# An antibody Fv against the sheet of ribosomal protein bS6

The target, small ribosomal subunit protein bS6 from Halobacteroidaceae: MRKYETMFILNSDLEEEATESLVEKLTGVIADNDGELVDVDEWGTKELAYEINDQKAGYYTVVNFEGTPATVNELKRNYKINDNVMRYIVLRDE

The starting Fv: VH: QVQLVQSGAEVKKPGSSVKVSCKASGGTDISVAFHWVRQAPGQGLEWIGRIKLKSGWTNYNQKFKGRATITADKSTSTAYMELSSLRSEDTAVYYCARDGPGDPYYLGYWGQGTLVTVSS VL: QIQLTQSPSSLSASVGDRVTITCSASSSVFDVYWYQQKPGKAPKAWIYYTDILESGVPSRFSGSGSGTDYTLTISSLQPEDFATYYCQQADSIPLTFGGGTKVEIK

This is the structural model for those sequences.
């Protein structure tokens, strides 16, 4: 198990319920793939200094978790296939 | 707006420890991380580690794990870095930095630096 | 850990010159960040997300790149641009910086 941090930015056009559901889905991928959530910090909607996909704002969530390379690979796959994930970062602690 | 003010310069003997402080003002967001970066004379920048103010979650450059200890006091928005078993090669300016708006890994705000001199 | 190699390590240029600084990563990274540092001063945040200028950074600066290869360009060098520039990655701990590129007056 290694320490990771991930940040993802969701489409700000999502309704509150859809946003909450998507955050739950994405963080659930970690637990479903042998990971352990440590902290989920929803920063909420923030204005972007630069447009991403013609959006001027996004819904930010920062998650600290412990997991394996398989945990991270499945998380990244879920980020890539979801059109409402505008951007993501995964930081690994070596 | 956001200002980081560090403690003053220090002169230390080999084998001792130093603790540098970094107080943030002008911001109220506790969902931030404080980073420590050092720069030896005439050299580049070297990341030491960070702490997330809210959770206390820490990450260290493995080079300093075991010698560096990063802590924070969220009630005063102050981060600390203690480096033990000092050597002459630890002589450097030690900077604190805080993440910038919209990116937890971008060092958007920098303190003025704290010169630590290690000499016998 | 991810190594960043900046090239050149130093350069001499005249006011008005076009300057290009490269930053090469040992493995693919999502973005790089750039910092400007003048002698005796702390670094300043300059470019984030590869190509977004920090507030107050003149438009003669630009960033570009992807994967392992990134650049910072100054289209027409001004006297206040003489400084050392560092790139940074945030794909892996430890966060690492390039060795710096010192831009000096000719």
């Amino acid at each position: 198990m290694r320490k990771y941090e991930t940040m993802f930015i969701l489409n700000s056009d999502l309704e509150e319920e859809a946003t909450e559901s998507l955050v739950e889905k994405l963080t659930g991928v970690i637990a479903d793939n042998d990971g352990e959530l440590v902290d989920v910090d929803e920063w909420g909607t923030k204005e972007l200094a630069y447009e991403i996909n013609d959006q001027k704002a996004g819904y930010y969530t920062v998650v600290n978790f412990e997991g394996t390379p398989a945990t991270v690979n499945e998380l990244k796959r879920n980020y890539k296939i979801n059109d409402n994930v505008m951007r993501y970062i995964v930081l690994r602690d070596e | 707006q956001v200002q980081l003010v560090q403690s003053g310069a220090e002169v230390k003997k080999p084998g001792s420890s130093v603790k540098v402080s970094c107080k943030a003002s002008g911001g109220t967001d506790i969902s931030v991380a404080f980073h420590w970066v050092r720069q030896a004379p005439g050299q580049g920048l070297e990341w030491i580690g960070r702490i997330k103010l809210k959770s206390g979650w820490t990450n260290y450059n493995q080079k300093f794990k075991g010698r560096a200890t990063i802590t924070a006091d969220k009630s005063t928005s102050t981060a600390y870095m203690e480096l033990s078993s000092l050597r002459s090669e630890d002589t450097a300016v030690y900077y604190c930095a805080r993440d910038g708006p919209g990116d937890p890994y971008y060092l958007g705000y920098w303190g003025q630096g704290t010169l630590v001199t290690v000499s016998s | 850990q991810i190594q960043l190699t900046q090239s050149p390590s130093s350069l001499s240029a005249s006011v008005g010159d076009r300057v290009t600084i490269t930053c090469s990563a040992s493995s693919s990274v999502f973005d790089v960040y750039w910092y400007q540092q003048k002698p005796g001063k702390a670094p300043k945040a300059w470019i984030y997300y590869t190509d977004i200028l920090e507030s107050g950074v003149p438009s003669r600066f630009s960033g570009s790149g992807s994967g392992t290869d990134y650049t910072l360009t100054i289209s027409s060098l001004q006297p206040e641009d003489f400084a050392t520039y560092y790139c940074q990655q945030a794909d892996s701990i430890p966060l690492t910086f390039g060795g710096g590129t010192k831009v000096e007056i000719k």

The site lay mostly on the target's β-sheet, where hydrophobic M7, W43, I89 and L91 sat among charged E5, D41 and R87. It was bordered by a loop carrying A49 and Y50, a helix carrying K76, and the acidic tail, D93 and E94.

Binder residues are marked HC or LC for the heavy or light chain, and unmarked residues are the target's. Numbering runs sequentially along each chain. All structures and outcomes here were computed rather than measured, so real binding may differ.

## The tail and the middle of the sheet

The LC S92->D variant, set against the starting design, was a weaker predicted binder. The serine, in CDR-L3, had hydrogen-bonded to E94, and with aspartate there the Fv could not be placed reliably. A carboxylate beside the acidic tail would plausibly be repelled.

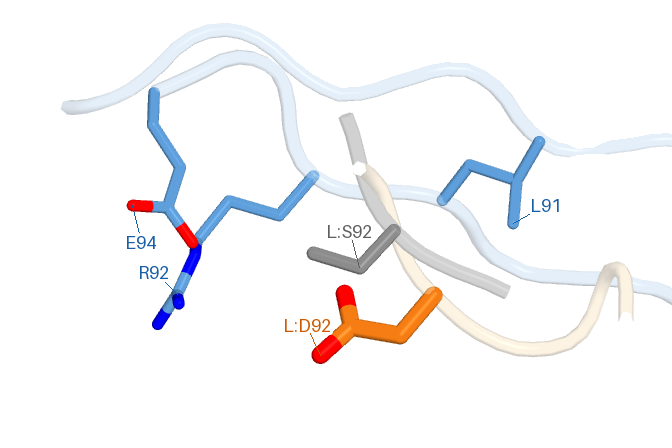
LC S92->D beside L91, R92 and E94, with the old side chain gray, the new one orange and target residues blue, as in all close-ups. Throughout, dashed lines are the polar contacts of just the one model drawn; the text follows the consensus of the predictions, so the two can differ.

HC Y105->L with LC D91->G probably left the Fv binding less tightly than the start. The CDR-H3 tyrosine had lain against E5, I89 and L91 while hydrogen-bonding to E5, whereas LC D91 only grazed V90, L91 and R92. No dependable pose emerged. Leucine lacks both ring and hydroxyl, but glycine could also have loosened CDR-L3.

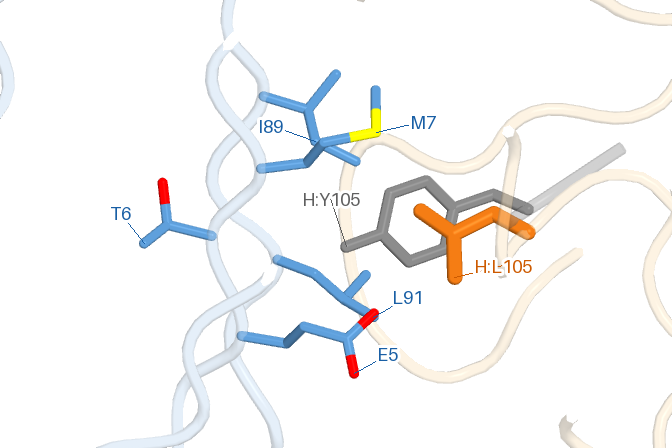
HC Y105->L among E5, M7, I89 and L91.

With LC Y49->R and LC S92->Y, the Fv was expected to bind less strongly than the start. LC Y49, in CDR-L2, had rested on R87, and LC S92 had bonded to E94. The variant's placement was uncertain, so repulsion between the arginines and crowding at the tail both remained possibilities.

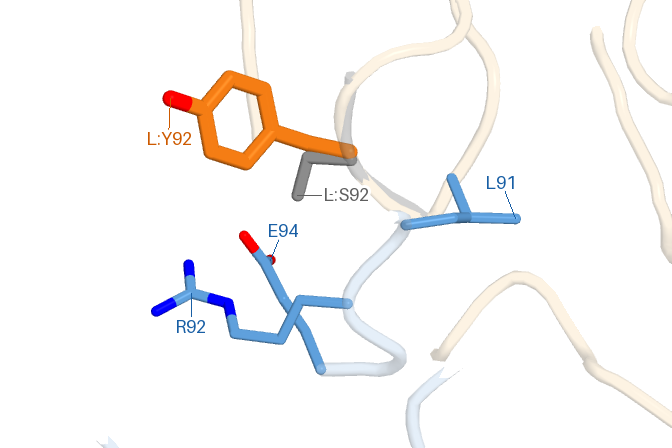
LC S92->Y near L91, R92 and E94, with the variant laid onto the earlier design's pose.

HC K54->S with LC D91->G, compared with the start, was predicted to reduce affinity. Serine could not replace the CDR-H2 lysine's salt bridge to D41, and no convincing complex formed. The glycine was never tried alone, however, so the loss could not be pinned on that bridge.

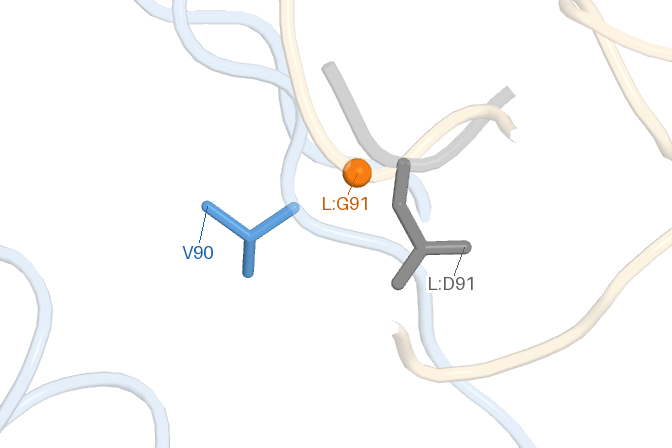
LC D91->G beside V90.

For HC P104->R, the computed verdict on binding was unfavorable relative to the start. This CDR-H3 proline had sat against M7 and W43, and the variant had no well-defined pose. A long, charged side chain presumably suited that hydrophobic patch poorly, and the loop may also have missed proline's rigidity.

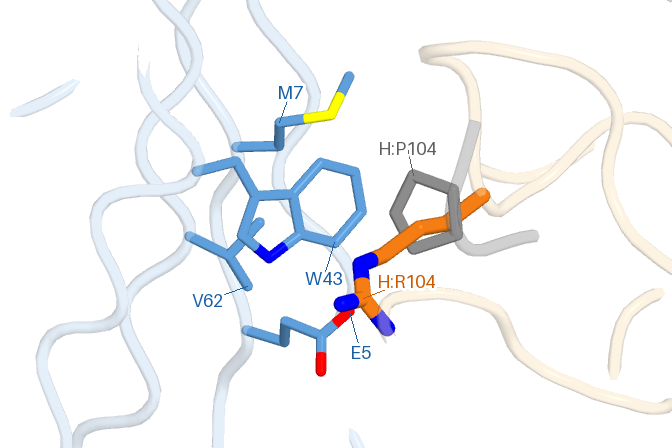
HC P104->R among E5, M7, W43 and V62.

HC N59->K with LC A90->Y likely disfavored complex formation, leaving the start as the best design so far. HC N59 had touched and hydrogen-bonded to D93, while LC A90 just reached I89 and L91. Lysine might seem a natural partner for D93, but the pose was too uncertain to show whether it misfitted or the tyrosine crowded the sheet.

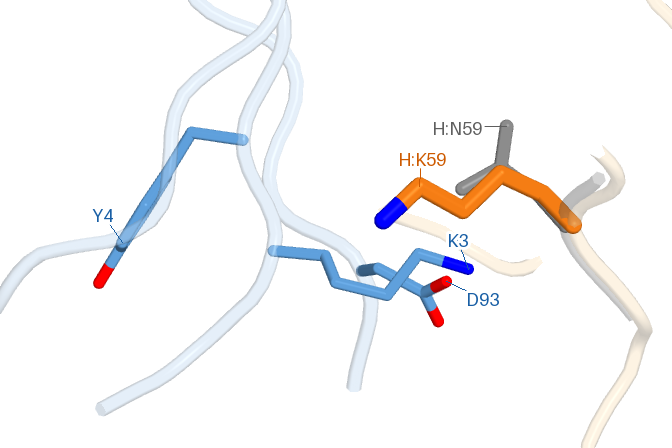
HC N59->K near K3, Y4 and D93, with the variant superimposed on the earlier design's pose.

## Around W43 and across the sheet

The HC S31->H variant, set against the start, was a far stronger predicted binder and became the best design so far. The CDR-H1 serine had bonded to D41 and leaned on W43. Histidine kept both interactions and added a hydrogen bond to W43, suggesting that a compact polar ring suited this spot.

Contacts shifted elsewhere too. LC D91 gained a backbone-to-backbone hydrogen bond with R92, LC Y48 met Y50, and LC F30 moved from R87 to Y88. HC T58 lost its backbone bond to K3, and HC N59 its packing against D93.

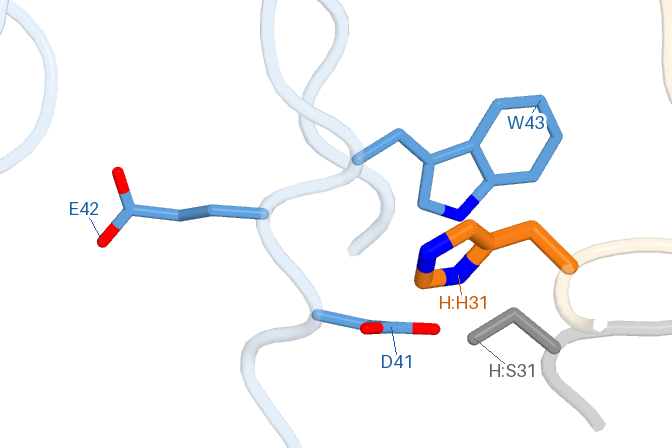
HC S31->H beside D41, E42 and W43.

HC K52->G with LC Y49->F probably left this new design binding far less tightly. HC K52 had formed a salt bridge with E5 and a hydrogen bond with N64, and LC Y49 had lain against Y50 and R87. No reliable pose remained. Since phenylalanine keeps the ring, the missing lysine was the likelier cause, though neither replacement was isolated.

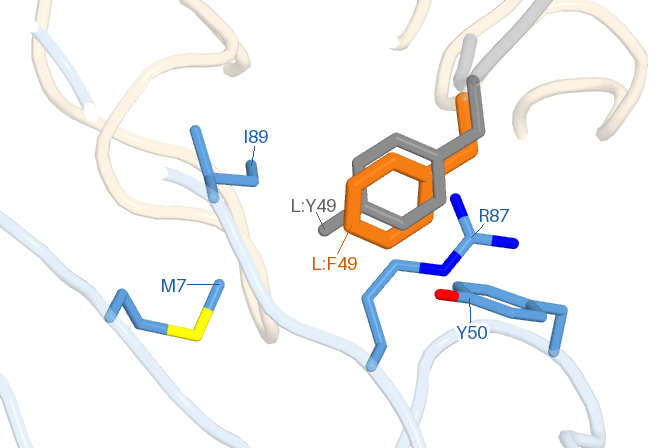
LC Y49->F among M7, Y50, R87 and I89.

Given HC H31->Y and LC I93->Y, the Fv was expected to bind far less strongly than the best design so far. The histidine had engaged D41 and W43, while LC I93 had nestled against L91 and D93, its backbone bonded to that of R92. Either tyrosine might have been too bulky, but the variant could not be placed well enough to tell.

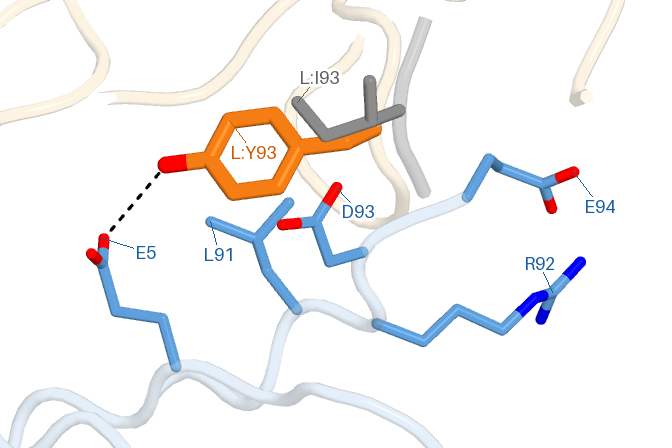
LC I93->Y near E5, L91, R92, D93 and E94.

HC W57->K, compared with the best design so far, was predicted to reduce affinity. The CDR-H2 tryptophan had covered K3 and V38, whereas lysine merely brushed D39. HC H31 lost its bond to D41, and LC S92 gained one to R92. The indole apparently supplied a broad surface that a slender, charged chain could not.

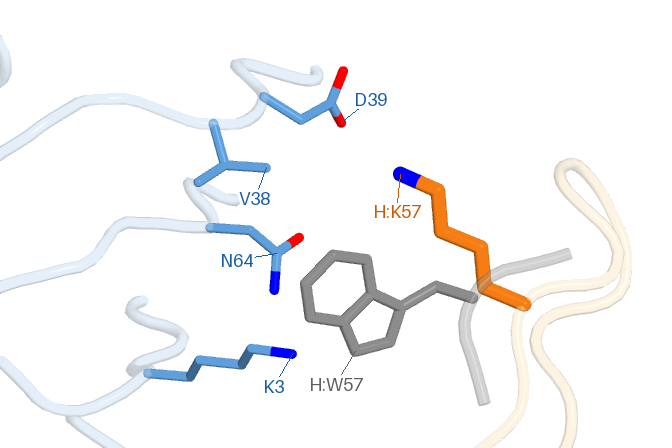
HC W57->K among K3, V38, D39 and N64.

## CDR-H3 and the flanks of the site

For HC D103->V, the computed verdict on binding was favorable, and this variant became the best design so far. The aspartate had only skimmed I89, and valine made similarly faint contact with Y50. Meanwhile HC H31 lost its bond to D41, HC W57 its contact with V38, and LC D31 its salt bridge with R87. These contacts did not explain the gain, although removing a charge near hydrophobic surface may have lowered the cost of shedding water.

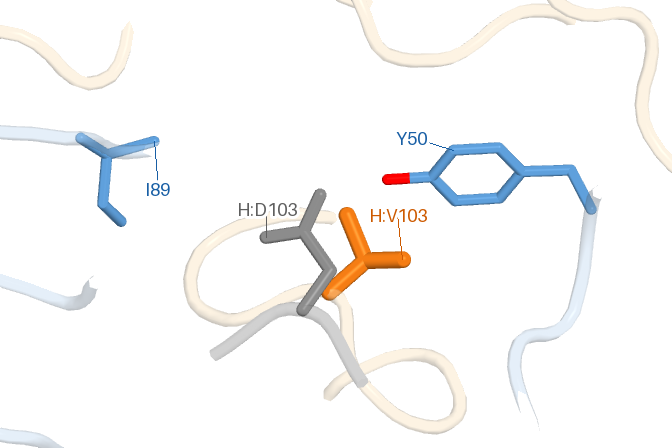
HC D103->V near Y50 and I89.

LC F30->V with LC D91->Y likely disfavored complex formation relative to that design. The CDR-L1 phenylalanine had lain against K76 and Y88, but valine made no lasting contact. The tyrosine kept the backbone bond to R92 and added a hydrogen bond to K76, which perhaps did not make up for the lost packing.

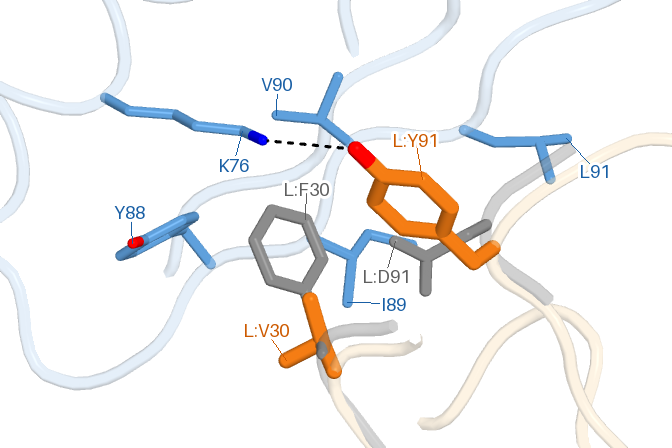
LC D91->Y and LC F30->V near K76, Y88 and V90.

The HC H31->I variant, set against the best design so far, was a far weaker predicted binder. Histidine had still been resting on W43 and hydrogen-bonding to it, whereas isoleucine gave no trustworthy pose. Hydrophobic bulk alone seemed insufficient here.

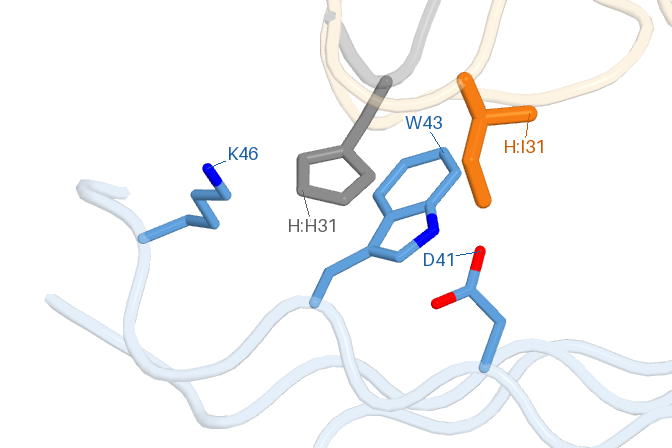
HC H31->I beside D41, W43 and K46.

LC I93->D probably left the Fv binding about as tightly as the best design so far, and was not carried forward. The aspartate kept the backbone bond to R92 and contact with target D93, but gave up L91. The HC R50 salt bridge to E5 and the HC N59 bond to D93 also disappeared. This tolerance suggested that the backbone mattered more here than a hydrophobic side chain.

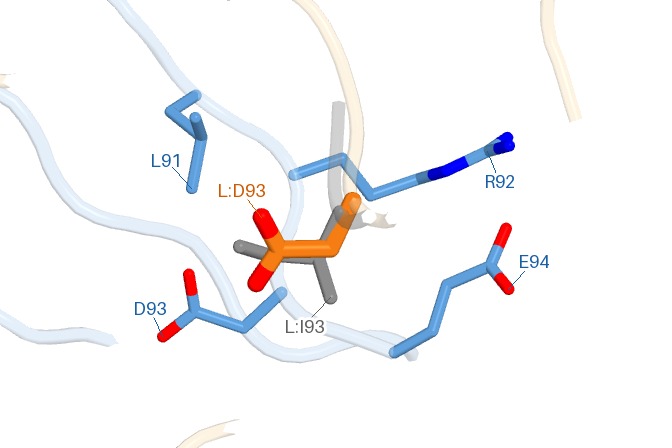
LC I93->D beside target L91, R92, D93 and E94.

With HC H31->Y alone, the Fv was expected to bind far less strongly than the best design so far. The histidine's hold on W43 gave way to an uncertain placement. Tyrosine is also aromatic and can hydrogen-bond, so histidine's smaller size or the position of its nitrogens probably mattered.

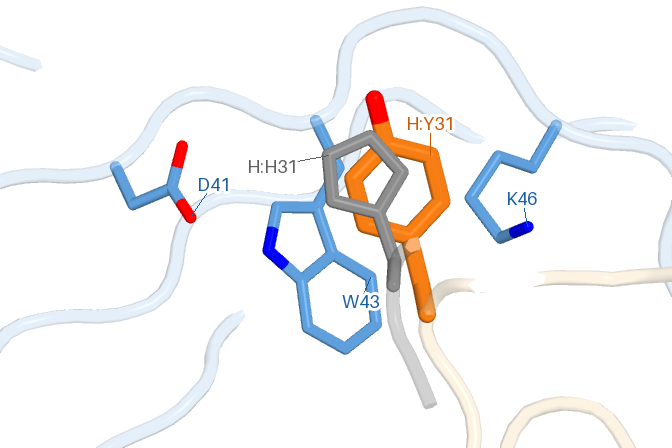
HC H31->Y beside D41, W43 and K46.

## The helix at K76

HC P101->D with LC F30->D was predicted to enhance affinity over the best design so far, and both were carried forward. In CDR-H3, aspartate just grazed A49, as proline had. In CDR-L1, packing against K76 and Y88 was exchanged for a salt bridge with K76. That bridge was an attractive explanation, given that valine there had offered no contact, but the HC replacement could also have contributed.

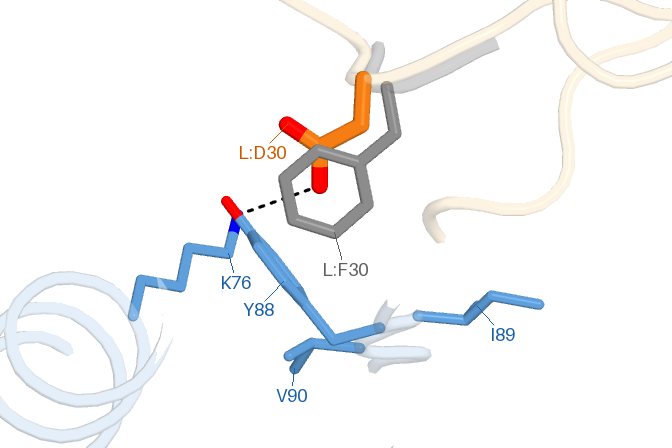
LC F30->D near K76, Y88, I89 and V90.

For LC D51->S with LC D91->E, the computed verdict on binding was neutral against that design, and neither was kept. LC position 51 made no persistent target contact with either residue. The glutamate retained the backbone bond to R92 and formed a salt bridge with K76, while LC S92 went from hydrogen-bonding to R92 to resting against it. With LC D30 already paired to K76, another carboxylate may have had little to add.

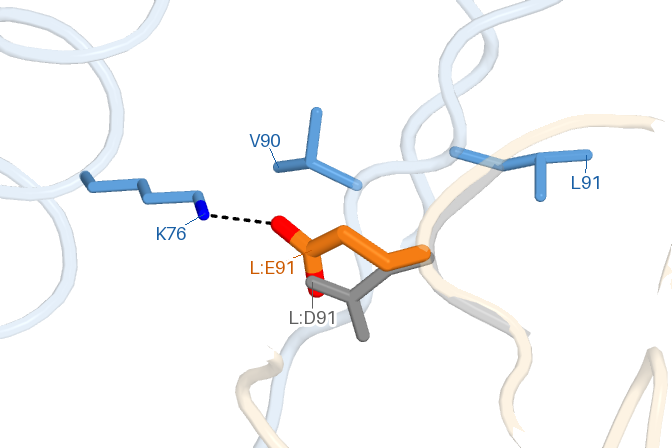
LC D91->E near K76, V90 and L91.

## The interface as a whole

The best design overall carried HC S31->H, HC P101->D, HC D103->V and LC F30->D. It was predicted to bind far better than the start, with a confidently modelled interface.

Its sequence: VH: QVQLVQSGAEVKKPGSSVKVSCKASGGTDIHVAFHWVRQAPGQGLEWIGRIKLKSGWTNYNQKFKGRATITADKSTSTAYMELSSLRSEDTAVYYCARDGDGVPYYLGYWGQGTLVTVSS VL: QIQLTQSPSSLSASVGDRVTITCSASSSVDDVYWYQQKPGKAPKAWIYYTDILESGVPSRFSGSGSGTDYTLTISSLQPEDFATYYCQQADSIPLTFGGGTKVEIK

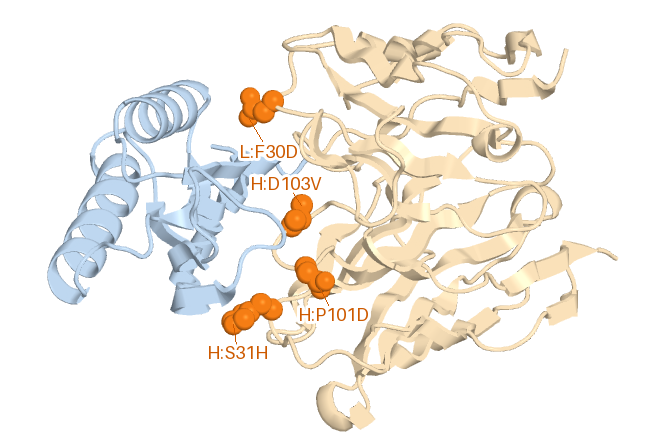
The final complex, with the target pale blue, the binder pale orange and side chains that differ from the start as orange spheres.

The predictions most clearly favored histidine at HC 31 against W43, proline at HC 104 over M7 and I89, and a broad aromatic at HC 57. They also preferred valine to aspartate at HC 103. Paired replacements gave less direct support for tyrosine at HC 105 across E5, I89 and L91, lysines at HC 52 and HC 54 facing E5 and D41, an aromatic at LC 49, and aspartate at LC 30 facing K76. At LC 91 and LC 93, backbone bonds to R92 persisted with more than one side chain.

The models argued against isoleucine or tyrosine at HC 31, arginine at HC 104, lysine at HC 57, and aspartate at LC 92 beside the acidic tail. Overall, they favored uncharged side chains over the sheet's hydrophobic middle, with complementary charges around it.